# Mutating a minibinder against a helix-turn-helix regulator

A lone tryptophan sat on a strand of the target, flanked by two valines, offering a hydrophobic patch beside a largely polar helical surface. The target was a helix-turn-helix transcriptional regulator from Chloroflexota, possibly just one domain of it, and its partner was a 94-residue minibinder.

Target sequence: MNKPISPFAPERELEACSPRCNPDLQLRVDEMKADQLAGLFKALSHPVRLQMLDLISQGGGEVCVCDLERHFDLTQPTLSHHIKVLREAGLIQSEQNRVWVFHRANISTLQQMRELLGQFIGLS

Starting binder: GVTRVVIENEDTGERLEIVIDGDRVHVVLEENGRVILDVELLKSEFRVEVFEIEDDGKEFTYLSLYFNDRLLEQIDVDKPKEEMEEVAEVIRNN

Here is the predicted structure of the unmutated complex.
């Protein structure tokens, strides 16, 4: 029969970890890197911005707002807002040529995101 | 004289400076110290508009900078639309 439960007994019956726990798990993505990478994915969590990055990545650094306008039923200021979200996250870079501003994909940033995904699937 | 308008947004690291001198306008937009736009235009070719948009549950107010009918750039402003319309009028009238 059962022993009475003591109100002062440690909560040892709460064996939170099973014998199968893996004590060797370590965070590979530290807090700062997690914060930075999460920002990148958040910036891409919008269908328009995904399609914009797709178009910008094709343009070889020669994509302006008017090029994007032909692919979306959106005004230039609305498109420019999305461009700014991408730029501030670090997904694209912008450069002035004469009076116009042109955009290109930030390959280094995209490679960091690819490397993270590769870690998750075991390609590190 | 010379009219000088400076707008800064500490959250985005953006700084816009517009200098109107006679019929010339010099526009410089920086982001975290890096120049995004640096142009001299005729005042007749330059106009500004206040633009509002909601995205991801947040409201954004921009000052949009135009060369004729084409958008050059816009800066995220940390001020109400009404206050920015007053700034836009200063630019239009000088």
């Amino acid at each position: 029969m059962n022993k009475p439960i003591s109100p002062f007994a440690p909560e040892r019956e709460l064996e939170a970890c099973s014998p199968r726990c893996n004590p060797d798990l370590q965070l590979r993505v530290d807090e700062m890197k997690a914060d930075q990478l999460a920002g990148l994915f958040k910036a891409l969590s919008h269908p328009v911005r995904l399609q914009m990055l797709d178009l910008i990545s094709q343009g070889g650094g020669e994509v302006c707002v008017c090029d994007l306008e032909r692919h979306f039923d959106l005004t230039q200021p609305t498109l420019s807002h999305h461009i700014k979200v991408l730029r501030e996250a670090g997904l694209i870079q912008s450069e002035q040529n004469r009076v116009w501003v042109f955009h290109r994909a930030n390959i280094s940033t995209l490679q960091q995101m690819r490397e993270l995904l590769g870690q998750f699937i075991g390609l590190s | 004289g010379v009219t000088r308008v400076v707008i800064e947004n500490e959250d985005t690291g953006e700084r816009l400076e517009i200098v109107i001198d006679g019929d010339r306008v010099h526009v410089v937009l920086e982001e975290n110290g890096r120049v995004i736009l640096d142009v001299e235009l005729l005042k007749s070719e330059f106009r500004v508009e206040v633009f509002e948009i909601e995205d991801d549950g947040k409201e954004f107010t921009y000052l949009s900078l135009y060369f004729n009918d084409r958008l050059l750039e816009q800066i995220d402003v940390d001020k109400p639309k009404e206050e920015m319309e007053e700034v836009a009028e200063v630019i239009r009238n000088n």

All structures and binding outcomes here came from a structure prediction model, and none was measured in an experiment.

In the starting model, binder residues F67, R70 and L72 gathered around that tryptophan, W100, while I53, D55, F60 and Y62 surrounded the target's H81. Each variant was built from the best design so far, the incumbent, and compared with it. Mutated positions always refer to the binder.

## L to A at position 41

Changing L to A at position 41 was predicted to leave binding about the same. This leucine in strand 4 had only grazed the target's V99, so there was probably little to lose when alanine fell out of contact. The starting design remained the incumbent.

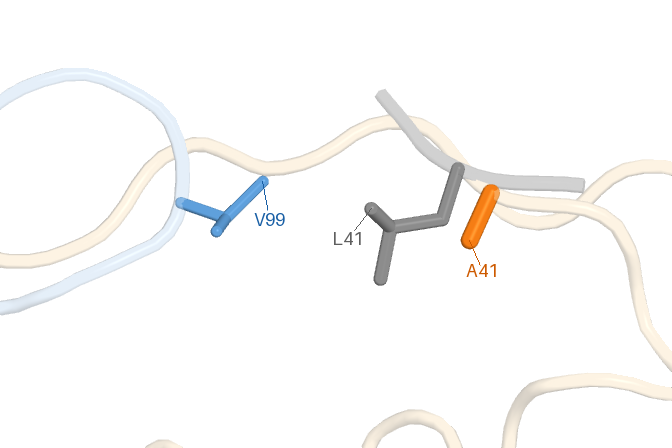
L to A at position 41 beside target V99, with the old side chain gray, the new one orange and the target blue. These views use one predicted model apiece and draw its polar contacts as dashes; the description keeps to bonds found in a majority of the models.

## F to E at position 60, R to Q at 70, Q to I at 74

Together, these mutations were predicted to weaken binding greatly, and were dropped. Glutamate in strand 6 all but lost the contact that F60 had made with target H81. In strand 7, Q70 still touched target W100, while I74 lay against target S80 and H81 without the former hydrogen bonds to P77 and K84. Losing either the aromatic contact or the polar bonds could have been costly.

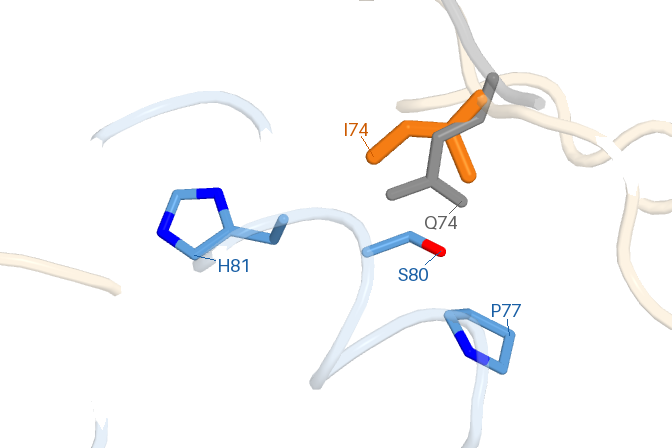
Q to I at position 74, with target P77, S80 and H81.

## D to N at position 55, Q to R at 74, D to K at 76

This variant was expected to reduce affinity sharply and was discarded. The model could not place it reliably, so its contacts were unknown. In the incumbent, D55 in strand 5 had formed a salt bridge with target R49, which neutral asparagine could not reproduce. All three mutations also made the binder more positive, plausibly a poor match for the target's R49 and K84.

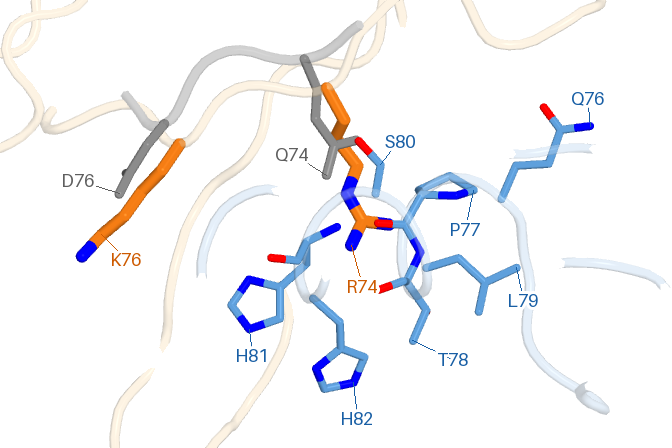
Q to R at position 74 and D to K at 76, overlaid on the incumbent's pose beside target Q76 through H82.

## Q to S at position 74

On its own, Q to S at position 74 was predicted to strengthen binding. Glutamine had rested against target P77 and S80 and hydrogen-bonded to the P77 backbone. Serine bonded to S80 instead and kept the backbone hydrogen bond to target K84, while binder L71 gained contact with P77 and S80. A smaller polar side chain may have let strand 7 settle against the helix. This variant became the incumbent.

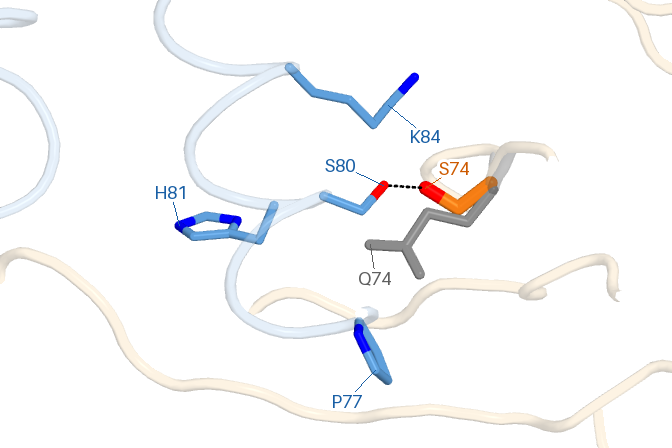
Q to S at position 74, with target P77, S80, H81 and K84.

## I to Q at position 36, L to F at 37, I to L at 53

The combination was expected to reduce affinity and was not kept. In strand 4, Q36 remained peripheral and F37 made firmer contact with target Q96 and V101. In strand 5, L53 still met target H81. However, binder E31 lost its salt bridge to target R87, and binder L71 left target P77, suggesting that a local gain had disturbed the fit elsewhere.

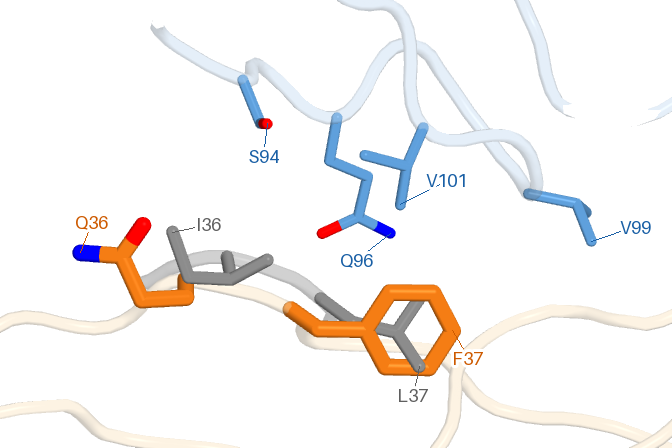
L to F at position 37 and I to Q at 36, with target S94, Q96, V99 and V101.

## F to A at position 51, L to I at 71, V to S at 77

These mutations were predicted to enhance affinity, and all three joined S74 in the incumbent. A51 in strand 5 kept contact with target P77 but gave up T78. I71 in strand 7 traded target S80 for hydrophobic V65 while holding Q76 and P77. Binder position 77, in a loop, had no lasting contact before or after.

Elsewhere, binder I36 reached target R87, binder I53 reached target P77, and binder D69 gained a backbone hydrogen bond to target Q76. The surfaces seemed to fit more closely, though no single mutation could be credited.

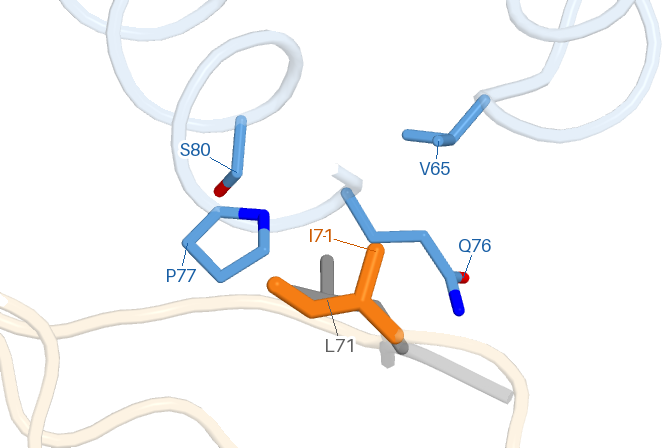
L to I at position 71, with target V65, Q76, P77 and S80.

## R to T at position 34, I to M at 71, L to Y at 72

Binding was predicted to weaken greatly, so the incumbent stayed. T34 in strand 4 lost the hydrogen bond to the target's S94 backbone. In strand 7, M71 lost target V65 and Y72 lost target V99, and binder F67 also came away from target W100. The longer side chains may have fitted these hydrophobic contacts poorly.

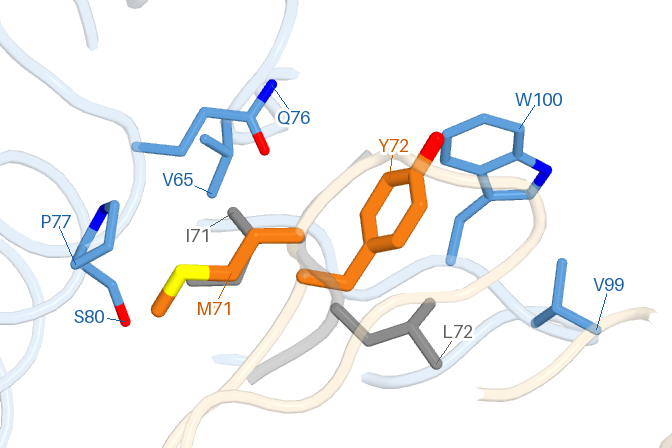
I to M at position 71 and L to Y at 72, with target residues including V65, V99 and W100.

## E to D at position 31

Shortening E to D at position 31 was expected to have little effect on affinity, and was not adopted. This strand 3 glutamate had formed a salt bridge with target R87 but also sat near the negative E88. Aspartate gave up both the attraction and the repulsion, which may have offset each other.

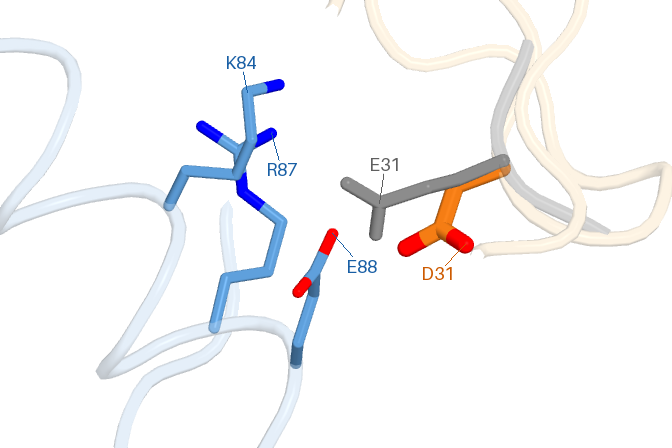
E to D at position 31, with target K84, R87 and E88.

## F to W at position 60, R to Q at 70, L to F at 72

This set was predicted to weaken binding and was rejected. W60 still touched target H81, and F72 still covered target V99 and W100. Q70 kept W100 and gained a hydrogen bond to target Q76, but lost the incumbent's contact with target C66 and salt bridge with E69. Binder E31, R34 and I36 also lost contacts, so the missing charge, the added bulk or both could have contributed.

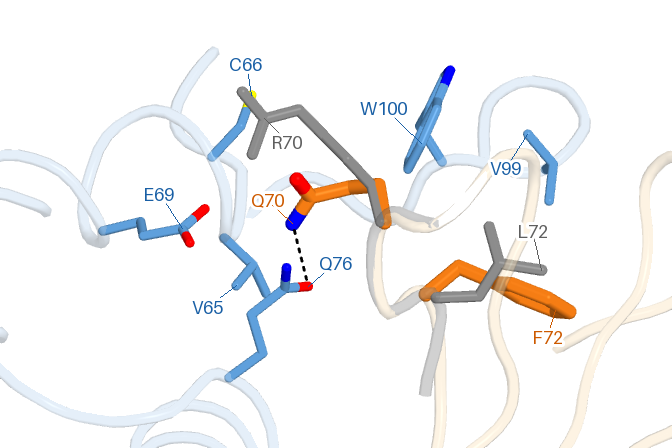
R to Q at position 70 and L to F at 72, with target residues including C66, E69, Q76, V99 and W100.

## L to P at position 72

The single mutation L to P at position 72 was expected to reduce affinity severely, and was discarded. Leucine had nestled against target V99 and W100, whereas proline only brushed V99 and V101. Binder F67 also lost target W100, and binder I71 lost target V65. Proline restricts the backbone and lacks an amide hydrogen, so it probably distorted strand 7 as well as removing a hydrophobic contact.

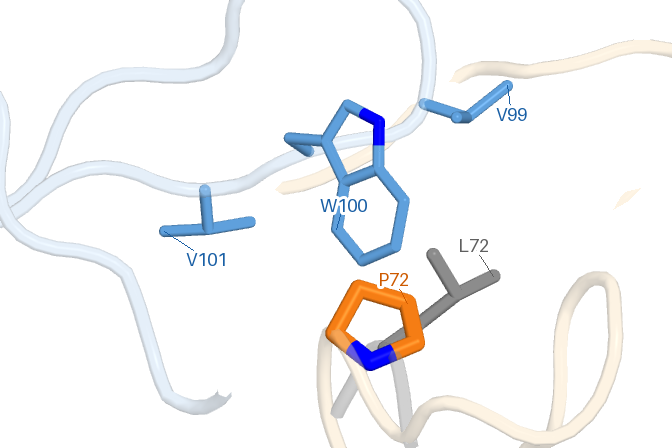
L to P at position 72, with target V99, W100 and V101.

## D to K at position 76

Predicted binding hardly moved with D to K at position 76, and the incumbent stood. The aspartate in strand 7 had no stable partner, and lysine only skimmed target E88. Binder K58 came near the similarly charged target K42, and binder R70 lost target C66, apparently at little net cost.

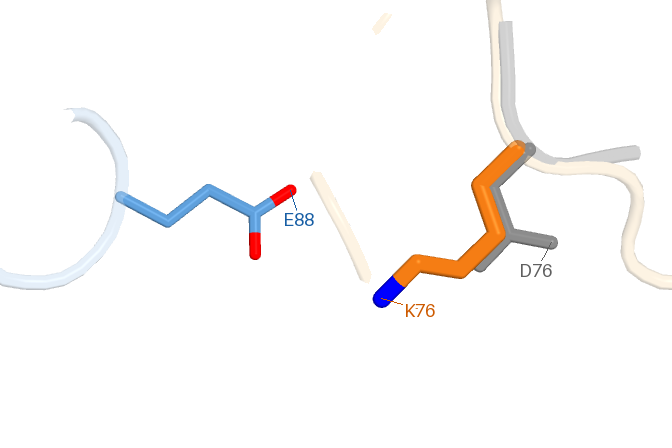
D to K at position 76, with target E88.

## E to Q at position 31, D to E at 69, E to R at 73

These mutations were expected to reduce affinity and were dropped. The binder's loop residue 69 kept its backbone hydrogen bond to target Q76, but positions 31 and 73 lost their salt bridges to target R87. R73 in strand 7 bonded to target Q96 while placing a positive charge beside R87. Since losing the bridge from position 31 had been tolerated earlier, the charge reversal was a likely contributor, although strand 4 also lost hydrogen bonds.

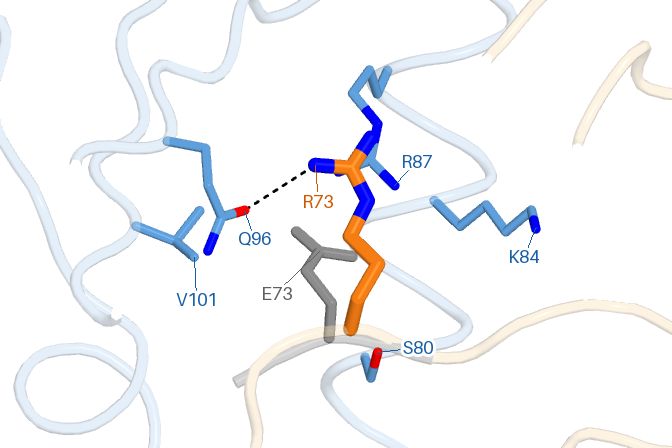
E to R at position 73, with target S80, K84, R87, Q96 and V101.

## F to Y at position 60, I to L at 71, S to I at 74

This variant was predicted to weaken binding substantially and was set aside. Y60 stayed against target H81, but L71 lost target V65 and P77. I74 pressed against target S80 and H81 without the hydrogen bonds to S80 and K84. Both variants with I74 had fared far worse, suggesting that a branched, nonpolar residue suited this spot poorly, though neither isolated it.

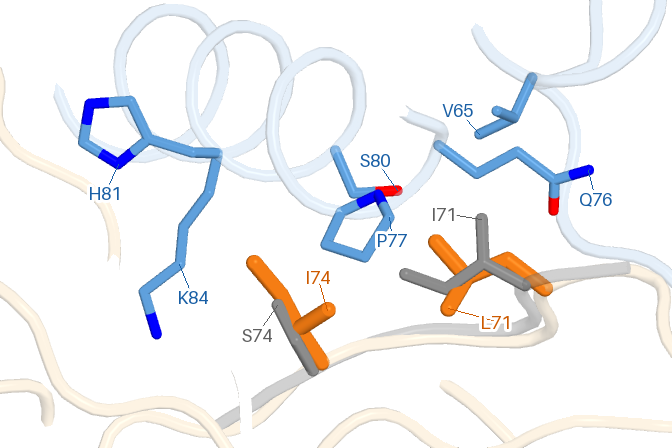
I to L at position 71 and S to I at 74, with target V65, Q76, P77, S80, H81 and K84.

## R to K at position 34

Affinity was expected to stay about level with R to K at position 34, so arginine was retained. Lysine remained near target S94 but no longer hydrogen-bonded to its backbone, implying that this bond from strand 4 contributed little.

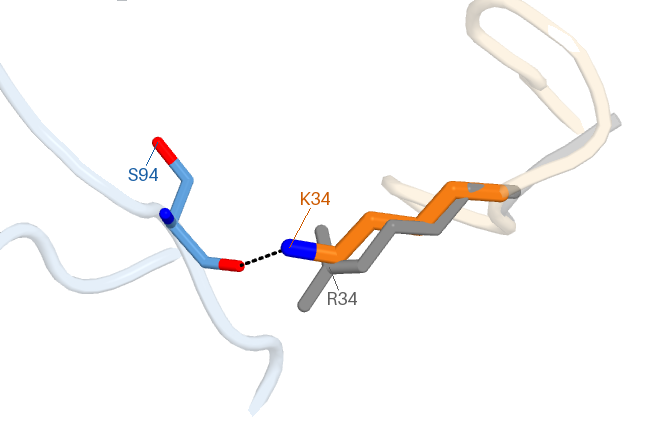
R to K at position 34, with target S94.

## R to Q at position 34, R to V at 70, L to P at 72

This trio was predicted to reduce affinity greatly and was not carried forward. Q34 lost touch with the target, V70 kept target W100 but lost C66 and the E69 salt bridge, and P72 again left W100. The proline alone had already caused a large predicted loss and could have accounted for this one.

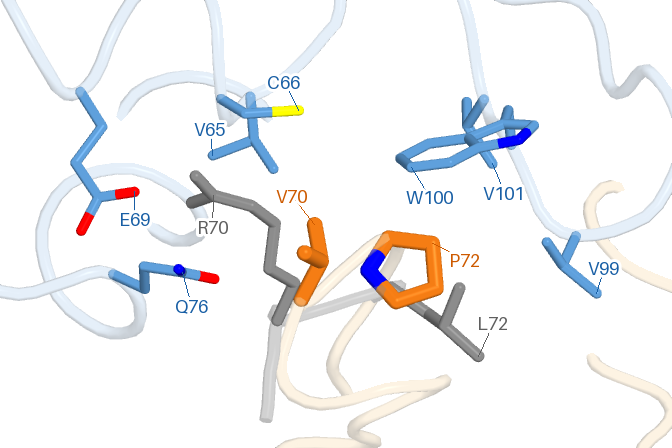
R to V at position 70 and L to P at 72, with target residues including C66, E69, V99 and W100.

## T to V at position 61

Swapping T to V at position 61 left predicted binding essentially unchanged. Neither of these similarly shaped residues engaged the target from this spot in strand 6, and the incumbent was kept.

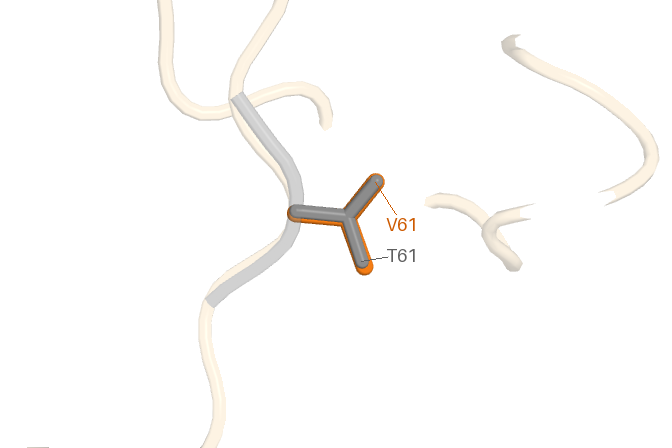
T to V at position 61, with no target residue near enough to draw.

## F to Y at position 60

By itself, F to Y at position 60 was expected to leave affinity much as it was, and was not adopted. Either ring lay against target H81, so the extra hydroxyl seemed tolerable. That pointed to positions 71 and 74 as the likelier trouble in the earlier variant containing Y60.

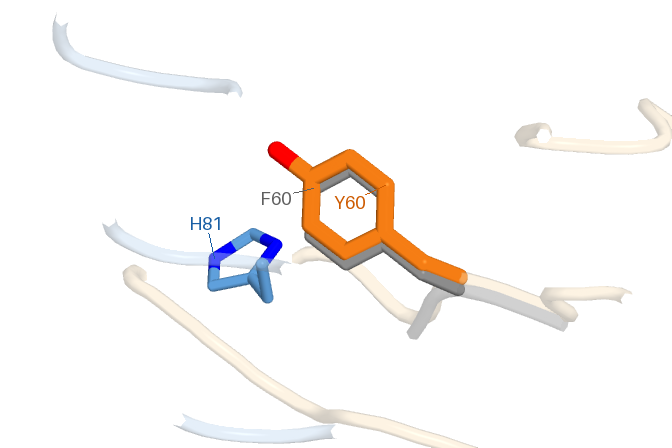
F to Y at position 60, with target H81.

## The final design and what the target favored

The best design carried Q to S at position 74, F to A at 51, L to I at 71 and V to S at 77. Together they were predicted to strengthen binding greatly over the start, with a confidently modelled interface.

Final binder: GVTRVVIENEDTGERLEIVIDGDRVHVVLEENGRVILDVELLKSEFRVEVAEIEDDGKEFTYLSLYFNDRILESIDSDKPKEEMEEVAEVIRNN

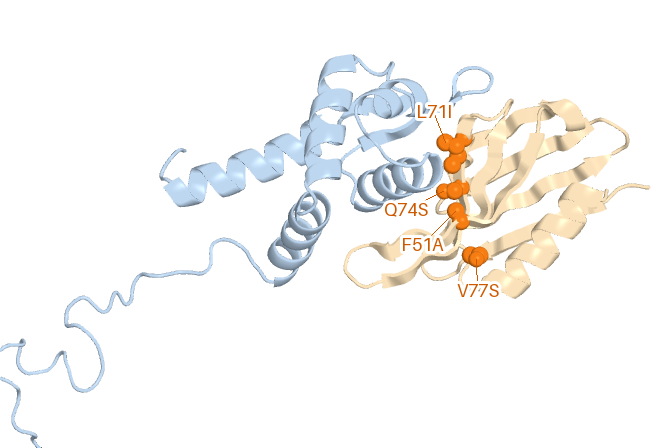
The final complex, with the target pale blue, the binder pale orange and the mutated side chains as orange spheres.

The predictions favored an interface built around binder strand 7. That meant a positive residue at 70 facing target E69, isoleucine at 71 against V65 and P77, leucine at 72 on V99 and W100, an acid at 73 facing R87, and a small polar serine at 74 bonding to S80. Around target H81, the favored designs retained binder I53, D55, Y62 and an aromatic ring at 60, with D55 also pairing with target R49. Binder F67 helped cover target W100, and alanine sufficed at 51.

The clearest thing to avoid was proline at 72. Isoleucine at 74, aromatic residues at 72, arginine at 73 and the loss of charge at 55 or 70 also accompanied weaker predicted binding, but only ever alongside other mutations. The single mutations tried at 31, 34, 41, 61 and 76 made little predicted difference.